# Fitting a nanobody to mitochondrial elongation factor Ts

How does a binder cover an exposed hydrophobic patch while satisfying the charges and backbone groups around it? This site on mitochondrial elongation factor Ts (tsfm) from Dictyostelium discoideum poses that problem, with a phenylalanine and a leucine lying among basic and acidic neighbours. Every structure and binding effect here is computed, a plausible guess rather than a measurement.

Target sequence: PTELVVQLRKKTQSPVQECKKALQASNNDMDGAIKWLLEKGKATAEKLKSRVSAEGIISVLVDSGSGKAVILEMNSETDFVSRGDIFRNLARDISKATLSNPISGGKLAENGILELDPTQVENIYPIKINITNEDGVAEEMTIKDSIVRIVSKLRENIVIRRASFIQPLNNNNNNSKSYISSYAHDSTSEKKDVGRLGSIVQFEYQGDCNNMNSLKEFANQLAIHIVSNSPSVVTVNDIPSSVLEECKNNNKNPESLYDDMVLYEQSYMYSPDHSVKQYLEILSEKLGIKNLSVKTFRRYAIGETAERV

Starting nanobody: QLQLVESGGGLVQAGGSMRLSCAASGTFSQYAMGWHRQAPGKQRELVARIYDGSIEYDDSVKGRFTISRDNTKNTVYLQMNSLKVEDTAVYYCAAGEHNGLNSGWEYDYWGQGTQVTVSS

Here is the predicted structure of the unmutated complex.
């Protein structure tokens, strides 16, 4: 019946023809039709899962109160899907779940970054999703099942490519404070939490900041600087030995890498007469704090890792 | 059965502007909505489409045409600026389901069309 089709479509956001088939197969039993559509969606997702997904978005999310942040890349096959609200809201919901729950399978680095396994992100947490904007009704399901549902609706393969998680500082012995900023570029959202490029940045300092608004402004500007200038390490000492060996094998001075790779050595975008390192020192003094520094950062750009998997 | 009614077409000089409207008989927010056009002797072609906040234009109209929708009024619009003689066609409003296979759209509902004529 037409009314049951409308109800099922509102609840599942499945195509009308699939809703009709599900109700027919289930003798108009709504719960049976929902299960039928879920199983059909699993089959569709399996069919599509090998297709290349090199478009997508970067989602960034910070919880300043707990000192946590996540950056996540989720890919679609076309930019038409990745610009849509369904896809973007799914990435936001996954980021929220990831931020709220520690992931036991990730690898913790000494600098507080946890590099997450996308498979474990998919399997660990239920999320509430709104698979359309229409009714605002959220359903609870696993991240994996939510991806299956969305793939069946959009008919494009969707993957979580990678994710990184910043944990609170563990610093009982030095009384350090932290602040985390983020930035997403080319965002169509007023929240500036999704885009084609993104960064998260963790700062560390000691003492009481005399102007938190200035610190926050700088932190946001440095996240933008990182997106724009593409550093890969914080200090010269962080340059991987393999990169230094390659430079040496090509008879090049390692200092030729600094402006391209080393955040602290880059000219600061918002005060170009200073390096980022110099500006951190100036700002630290101005704010009445000590040793304002970048503990860690991550920068993601859509598709930069697609061929390396 | 969703019904679509276009309005706003007519005669306009090259370089001018025109706005088309497409009113839907019911809730259409679940559908991809599109404007297509058909010039005499040619096949119907996509001009612009909108779904879920995502918008796509044919290359020939990028920067000149703007599609938008108002789900509370069940209406989709096509603002056409800097019109050229080659934009002359019957313009159709269509609604359908997204199908990511081959980046295609299956449009189940079509309006009757509105004539747009651009004179030199």
């Amino acid at each position: 019946p037409t009314e049951l089709v409308v109800q099922l479509r509102k609840k599942t956001q499945s195509p009308v023809q699939e809703c009709k088939k599900a109700l027919q197969a289930s003798n108009n039993d709504m719960d049976g039709a929902i299960k039928w559509l879920l199983e059909k969606g699993k089959a569709t997702a399996e069919k599509l899962k090998s297709r290349v997904s090199a478009e997508g978005i970067i989602s960034v999310l910070v919880d300043s109160g707990s000192g946590k942040a996540v950056i996540l890349e989720m890919n679609s096959e076309t930019d038409f899907v990745s610009r849509g609200d369904i896809f973007r809201n799914l990435a936001r919901d996954i980021s929220k779940a990831t931020l709220s729950n520690p992931i036991s399978g990730g690898k913790l680095a000494e600098n507080g970054i946890l590099e997450l396994d996308p498979t474990q992100v998919e399997n660990i947490y239920p999320i509430k999703i709104n698979i359309t904007n229409e009714d605002g009704v959220a359903e609870e399901m696993t991240i994996k099942d939510s991806i299956v549902r969305i793939v069946s609706k959009l008919r494009e393969n969707i993957v979580i490519r990678r994710a990184s998680f910043i944990q609170p500082l563990n610093n009982n012995n030095n009384n350090s404070k932290s602040y985390i900023s983020s930035y997403a570029h080319d965002s169509t959202s007023e929240k500036k939490d999704v885009g084609r490029l993104g960064s998260i940045v963790q700062f560390e300092y000691q003492g009481d900041c005399n102007n938190m608004n200035s610190l926050k402004e700088f932190a946001n500007q440095l996240a933008i600087h990182i997106v724009s200038n593409s550093p890969s390490v914080v200090t010269v000492n962080d340059i991987p030995s393999s990169v230094l060996e390659e430079c040496k094998n090509n008879n090049k001075n390692p200092e030729s890498l600094y402006d391209d790779m080393v955040l602290y050595e880059q000219s600061y975008m918002y005060s170009p007469d200073h390096s980022v390192k110099q500006y951190l020192e100036i700002l630290s003094e101005k704010l009445g704090i000590k040793n304002l520094s970048v503990k860690t950062f991550r920068r993601y750009a859509i598709g930069e890792t697609a061929e390396r998997v | 059965q969703l019904q679509l009614v276009e309005s706003g077409g007519g005669l306009v000089q090259a370089g001018g502007s025109m706005r088309l409207s497409c009113a839907a008989s019911g809730t259409f927010s679940q559908y991809a909505m599109g404007w297509h056009r058909q010039a005499p002797g040619k096949q119907r072609e996509l001009v612009a489409r909108i779904y879920d906040g995502s918008i796509e234009y044919d290359d020939s109209v990028k920067g000149r045409f703007t599609i938008s929708r108002d789900n509370t009024k069940n209406t989709v619009y096509l603002q056409m600026n800097s019109l050229k003689v080659e934009d002359t066609a019957v313009y159709y409003c269509a609604a359908g389901e997204h199908n990511g296979l081959n980046s295609g759209w299956e449009y189940d509902y079509w309006g009757q069309g509105t004539q747009v004529t651009v004179s030199s």

Numbering runs sequentially along each chain, without an antibody scheme. At the start, the binder's Arg49, Tyr51, Ser54 and Glu56 in CDR2 and Trp105 in CDR3 surround target Phe80. Binder His98 meets target Leu154, while binder Gln30 and Glu97 reach target Arg9. Each variant is compared with the baseline, the best design so far.

## S29K, E56N and E97Q

What happens when CDR1 gains a lysine and two glutamates become amides? Binding is predicted to weaken sharply, and the baseline stands.

Binder Glu97 previously forms a salt bridge with target Arg9, Glu56 rests on target Phe80, and Ser29 grazes target Glu134. The variant cannot be placed reliably. Losing the salt bridge may matter, but no replacement is isolated.

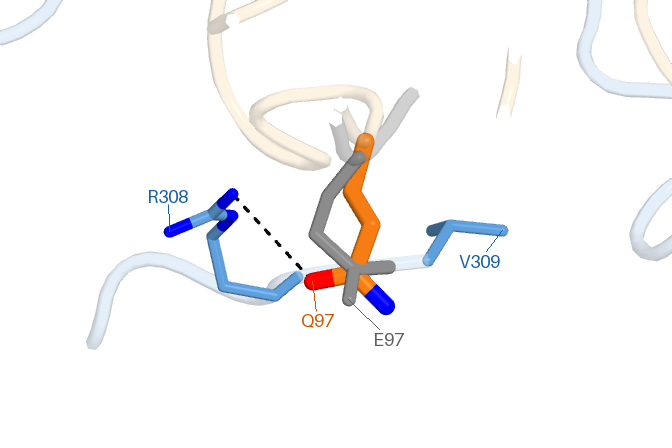
E97Q near target Arg308 and Val309, with the old binder laid onto the new pose; the old side chain is gray, the new one orange and the target blue. Only one of the repeated predictions is pictured each time, with dashes for its possible hydrogen bonds; a bond that most other predictions lack is treated as absent in the text.

## S54W, E56M and N99D

How do two hydrophobic replacements in CDR2 fare alongside an aspartate in CDR3? They are predicted to impair binding severely and are dropped.

In the baseline, binder Ser54 fits against target Phe80 and Arg83 and hydrogen-bonds to the Phe80 backbone. Binder Glu56 also meets Phe80, and Asn99 brushes target Arg155. No dependable pose remains. Tryptophan may be too large for the serine's place, though either other change could contribute.

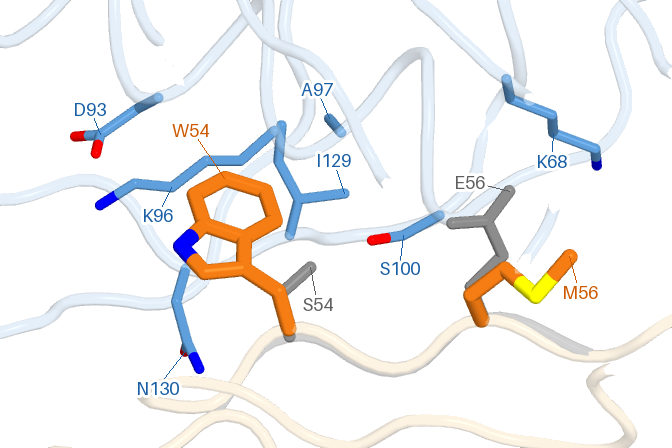
S54W and E56M, with the old binder overlaid on the new pose, near target Lys68, Asp93, Lys96 and Ile129.

## I55T, E56D and N99M

What about a threonine and a shorter acid in CDR2, with methionine in CDR3? This combination is predicted to strengthen binding and becomes the baseline.

Binder Thr55 keeps the backbone hydrogen bond to target Arg83, and Asp56 still rests on target Phe80. Where Asn99 only brushes target Arg155, Met99 also skims Phe80, Val81, Lys153 and Leu154. The pose shifts, and binder His98 loses its hydrogen bond to the Leu154 backbone. A flexible, nonpolar methionine plausibly suits this patch, but the credit belongs to the set.

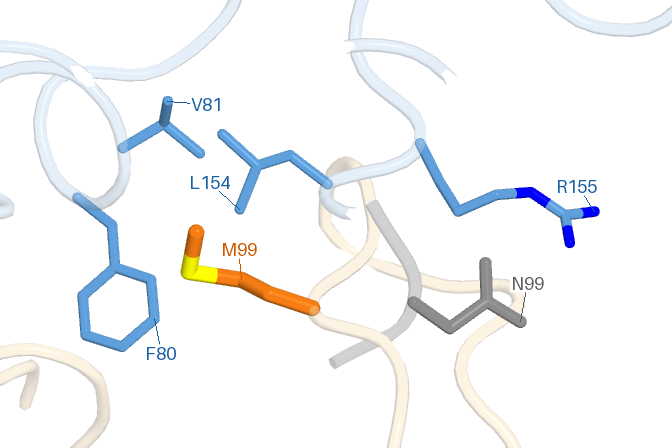
N99M beside target Phe80, Val81, Leu154 and Arg155.

## D52I, T55I and M99N

Suppose position 52 becomes isoleucine while 55 and 99 revert: what follows? The predicted binding is far weaker, so the baseline stays.

Binder Asp52 in CDR2 lies against target Gly84, Asp85 and Ile86 and hydrogen-bonds to the backbone of the last two. Isoleucine's side chain cannot make such bonds, which may explain why no convincing pose emerges. The reversions, including loss of the lightly engaged Met99, are also suspects.

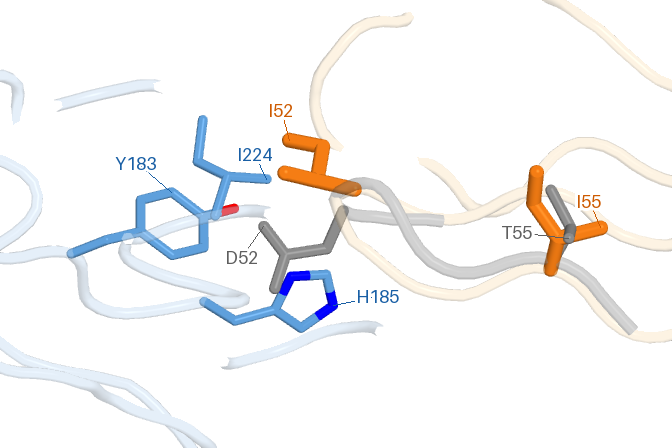
D52I and T55I, with the old binder superimposed on the new pose, near target Tyr183, His185 and Ile224.

## T55I, D56H and M99N

And if the same reversions accompany histidine at 56? This variant is predicted to impair binding greatly and is set aside.

It removes the binder's acid beside target Phe80 and has no trustworthy pose. Asparagine, methionine and histidine at 56 have all appeared in poor variants. That suggests a preference for an acid, although each comes with other replacements.

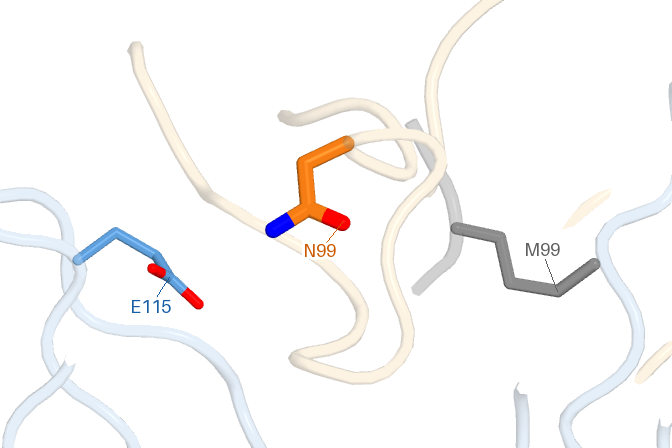
M99N near target Glu115, with the old binder laid onto the new pose.

## E97F

What does an aromatic ring do in place of CDR3's Glu97? Predicted binding is about unchanged, and the baseline keeps glutamate.

In the current pose, binder Glu97 touches target Pro15 and Val16 and hydrogen-bonds to the backbone of Val16 and Gln17. Phe97 instead lies against target Arg9 and Pro15. The binder shifts, its Gln30 gaining hydrogen bonds to target Gln13 and Glu134 as its Tyr51 leaves target Leu154. The gains and losses appear to cancel.

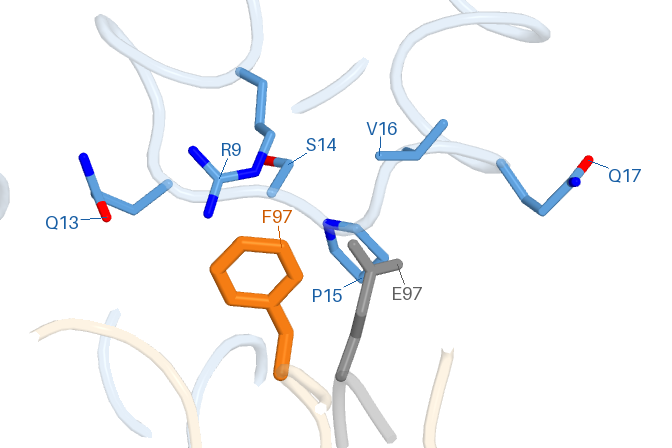
E97F beside target Arg9, Pro15, Val16 and Gln17.

## S54N, T55I and M99N

How does asparagine at 54 fare with the reversions at 55 and 99? Together they are predicted to weaken binding markedly, and none is kept.

Asparagine can form hydrogen bonds, but needs more room than binder Ser54 takes beside target Phe80 and Arg83. Crowding is possible, yet the pose is too uncertain to show it, and the reversions again cloud the cause.

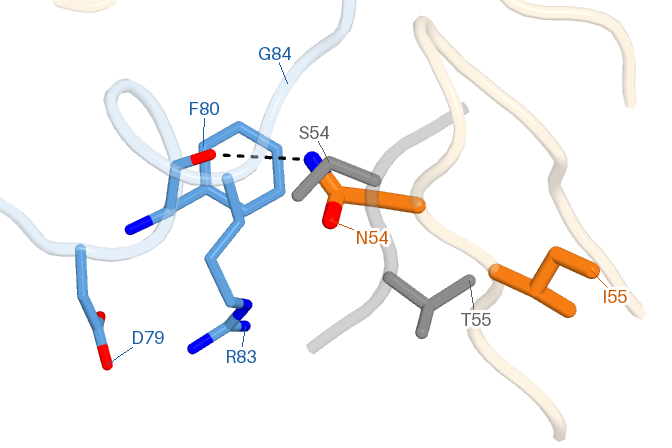
S54N and T55I beside target Asp79, Phe80, Arg83 and Gly84.

## T55I, M99N and G100S

What if those reversions come with serine at 100 instead? Binding is predicted to suffer heavily, leaving the baseline as it is.

Binder Gly100 in CDR3 only grazes target Arg155, and the variant finds no reliable placement. Serine may restrict the loop. However, every variant combining T55I and M99N fares badly, so that pair could be the common cause, even though the starting design docks with both residues.

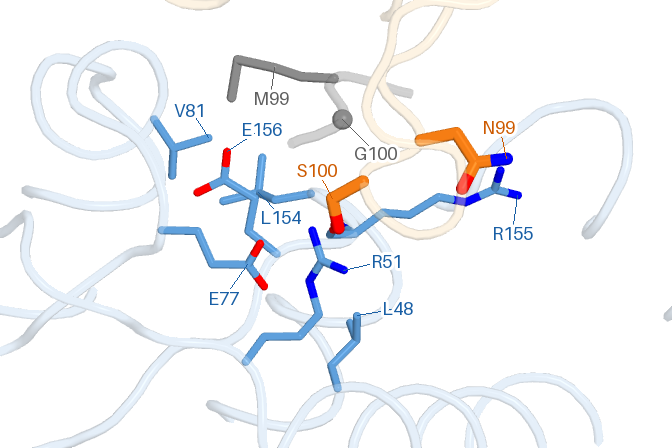
G100S and M99N near target Leu48, Arg51, Leu154 and Arg155.

## Q30D

What comes of putting an acid at position 30 in CDR1? The replacement is predicted to improve binding and joins the baseline.

By this stage binder Gln30 has no consistent partner, whereas Asp30 lightly touches target Arg9. Attraction between opposite charges is a reasonable explanation, since it needs no tight packing. The gain comes even though binder Asp56 now sits near the like-charged target Asp79.

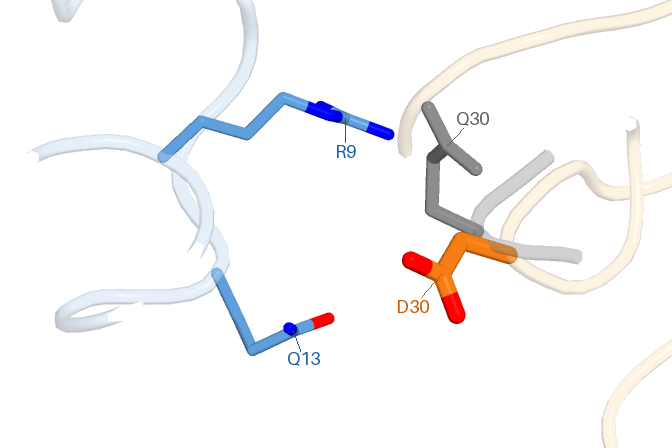
Q30D beside target Arg9 and Gln13.

## S54M

How does methionine behave at 54, with nothing else changed? It is predicted to weaken binding drastically, so serine stays.

Methionine lacks the hydroxyl with which binder Ser54 bonds to the backbone of target Phe80, and no credible pose results. This replacement isolates the position. In keeping with the tryptophan and asparagine variants, it suggests a need for a small hydrogen-bonding side chain.

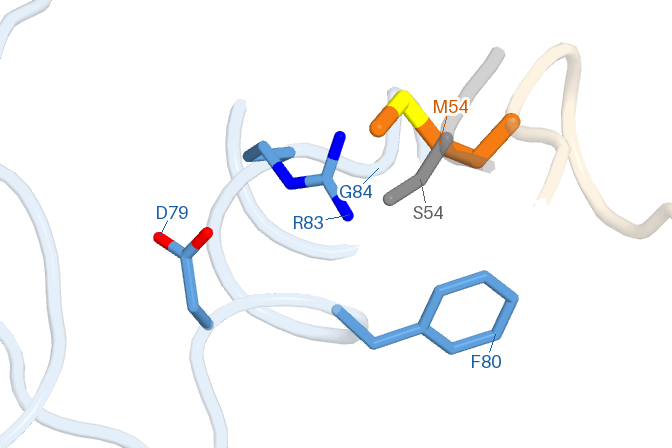
S54M beside target Asp79, Phe80, Arg83 and Gly84.

## L101D

What is the effect of exchanging CDR3's Leu101 for aspartate? The prediction is essentially level, and leucine is retained.

Binder Leu101 skims target Arg51 and Arg155, while Asp101 bonds to Arg51 through its backbone. In the shifted pose, binder Ser29 hydrogen-bonds to target Arg9, and Asp30 to the backbone of target Val16. Meanwhile binder Tyr51 leaves target Ile86, and Met99 leaves target Phe80. New polar contacts seem to offset lost packing.

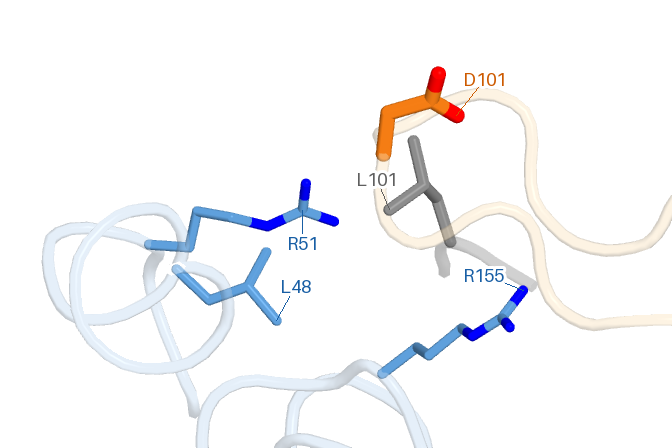
L101D near target Leu48, Arg51 and Arg155.

## H98E

What does glutamate do at position 98 in CDR3? It is predicted to impair binding strongly and is not carried forward.

Binder His98 lies against target Arg155, so an acid might look complementary, yet the variant has no dependable pose. Target Leu154 and Phe80 are also nearby, and stripping water from a carboxylate beside them may cost more than the arginine repays.

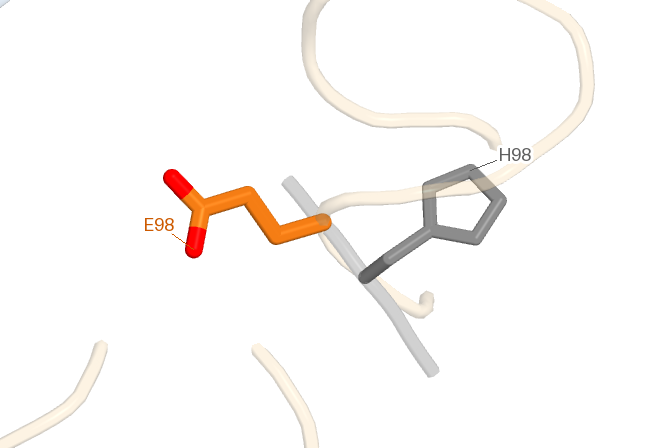
H98E with the old binder laid onto the new pose and no target residue close enough to draw.

## H98Y

And what does tyrosine do at the same position? Binding is predicted to strengthen, making this variant the baseline.

Where binder His98 meets target Arg155, Tyr98 settles against Phe80 and Leu154. The larger ring probably covers this nonpolar patch better, which also fits the glutamate result. Binder Asp30 gains a salt bridge to target Lys153, Met99 packs against target Arg155, and Leu101 reaches target Phe80. Binder Asp56 is no longer near target Asp79, while Arg49 and Tyr51 give up contacts with target Phe80 and Ile86, respectively.

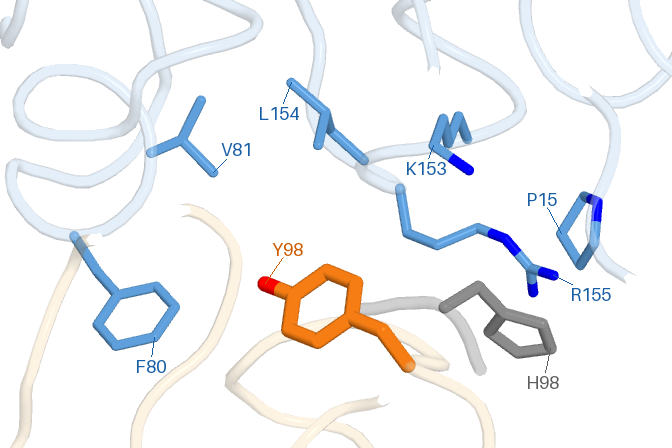
H98Y among target Phe80, Val81, Lys153, Leu154 and Arg155.

## G100D

What happens when CDR3's Gly100 becomes aspartate? The change is predicted to weaken binding greatly, and glycine remains.

Binder Gly100 brushes target Leu154 and Arg155, but Asp100 finds no lasting partner. The pose shifts, separating binder Tyr98 from target Phe80 and Glu97 from target Pro15, and breaking Asp30's salt bridge to target Lys153. Binder Asp56 gains a salt bridge to target Arg83 but again approaches Asp79. Glycine may permit a loop shape that positions its neighbours, as the serine variant also hints.

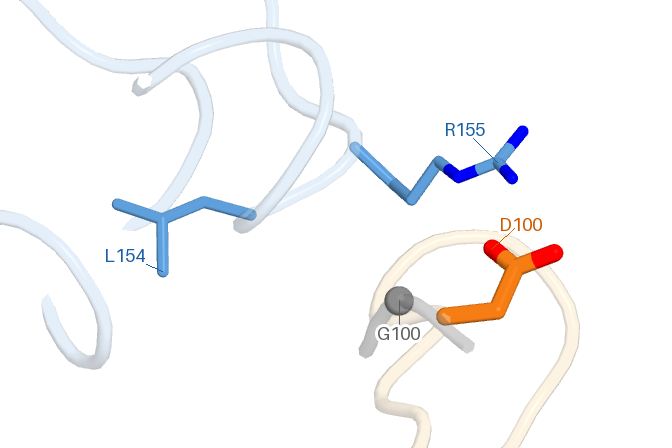
G100D beside target Leu154 and Arg155.

## What does this target want from a binder?

The best design carries Q30D, I55T, E56D, H98Y and N99M. It is predicted to bind far better than the start, with moderate confidence in the modelled interface.

Final nanobody: QLQLVESGGGLVQAGGSMRLSCAASGTFSDYAMGWHRQAPGKQRELVARIYDGSTDYDDSVKGRFTISRDNTKNTVYLQMNSLKVEDTAVYYCAAGEYMGLNSGWEYDYWGQGTQVTVSS

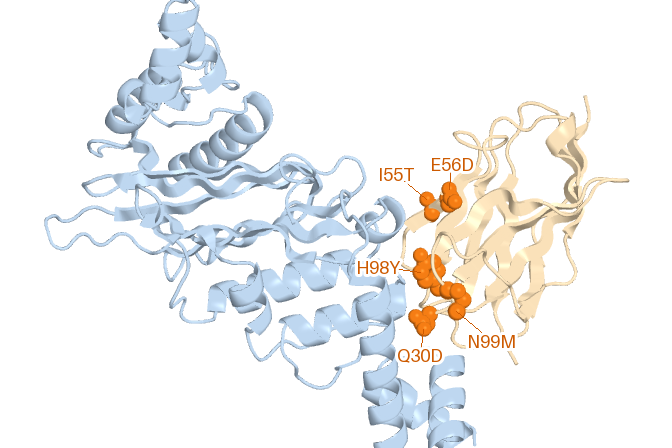
The whole final complex, with the target pale blue, the binder pale orange and side chains that differ from the start as orange spheres.

The predictions favor aromatic and nonpolar cover for target Phe80, supplied by binder Tyr51, Tyr98, Leu101 and Trp105, with Tyr98 also reaching target Leu154. Beside it, they favor compact polar residues in CDR2: Asp52 bonding to the backbone of target Asp85 and Ile86, and Ser54 to that of Phe80. Binder Thr55, Asp56 and Met99 are favored as a group. At the edge, an acid at binder position 30 pairs with target Arg9 and Lys153, while positions 97 and 101 each tolerate a very different side chain.

The predictions argue against bulk at 54, an acid at 98 or 100 and, less certainly, losing the acids at 52 and 56 or reverting 55 and 99 together. A nearby arginine is not enough to justify an acid: they favor added charge at the rim, with close packing over the hydrophobic centre.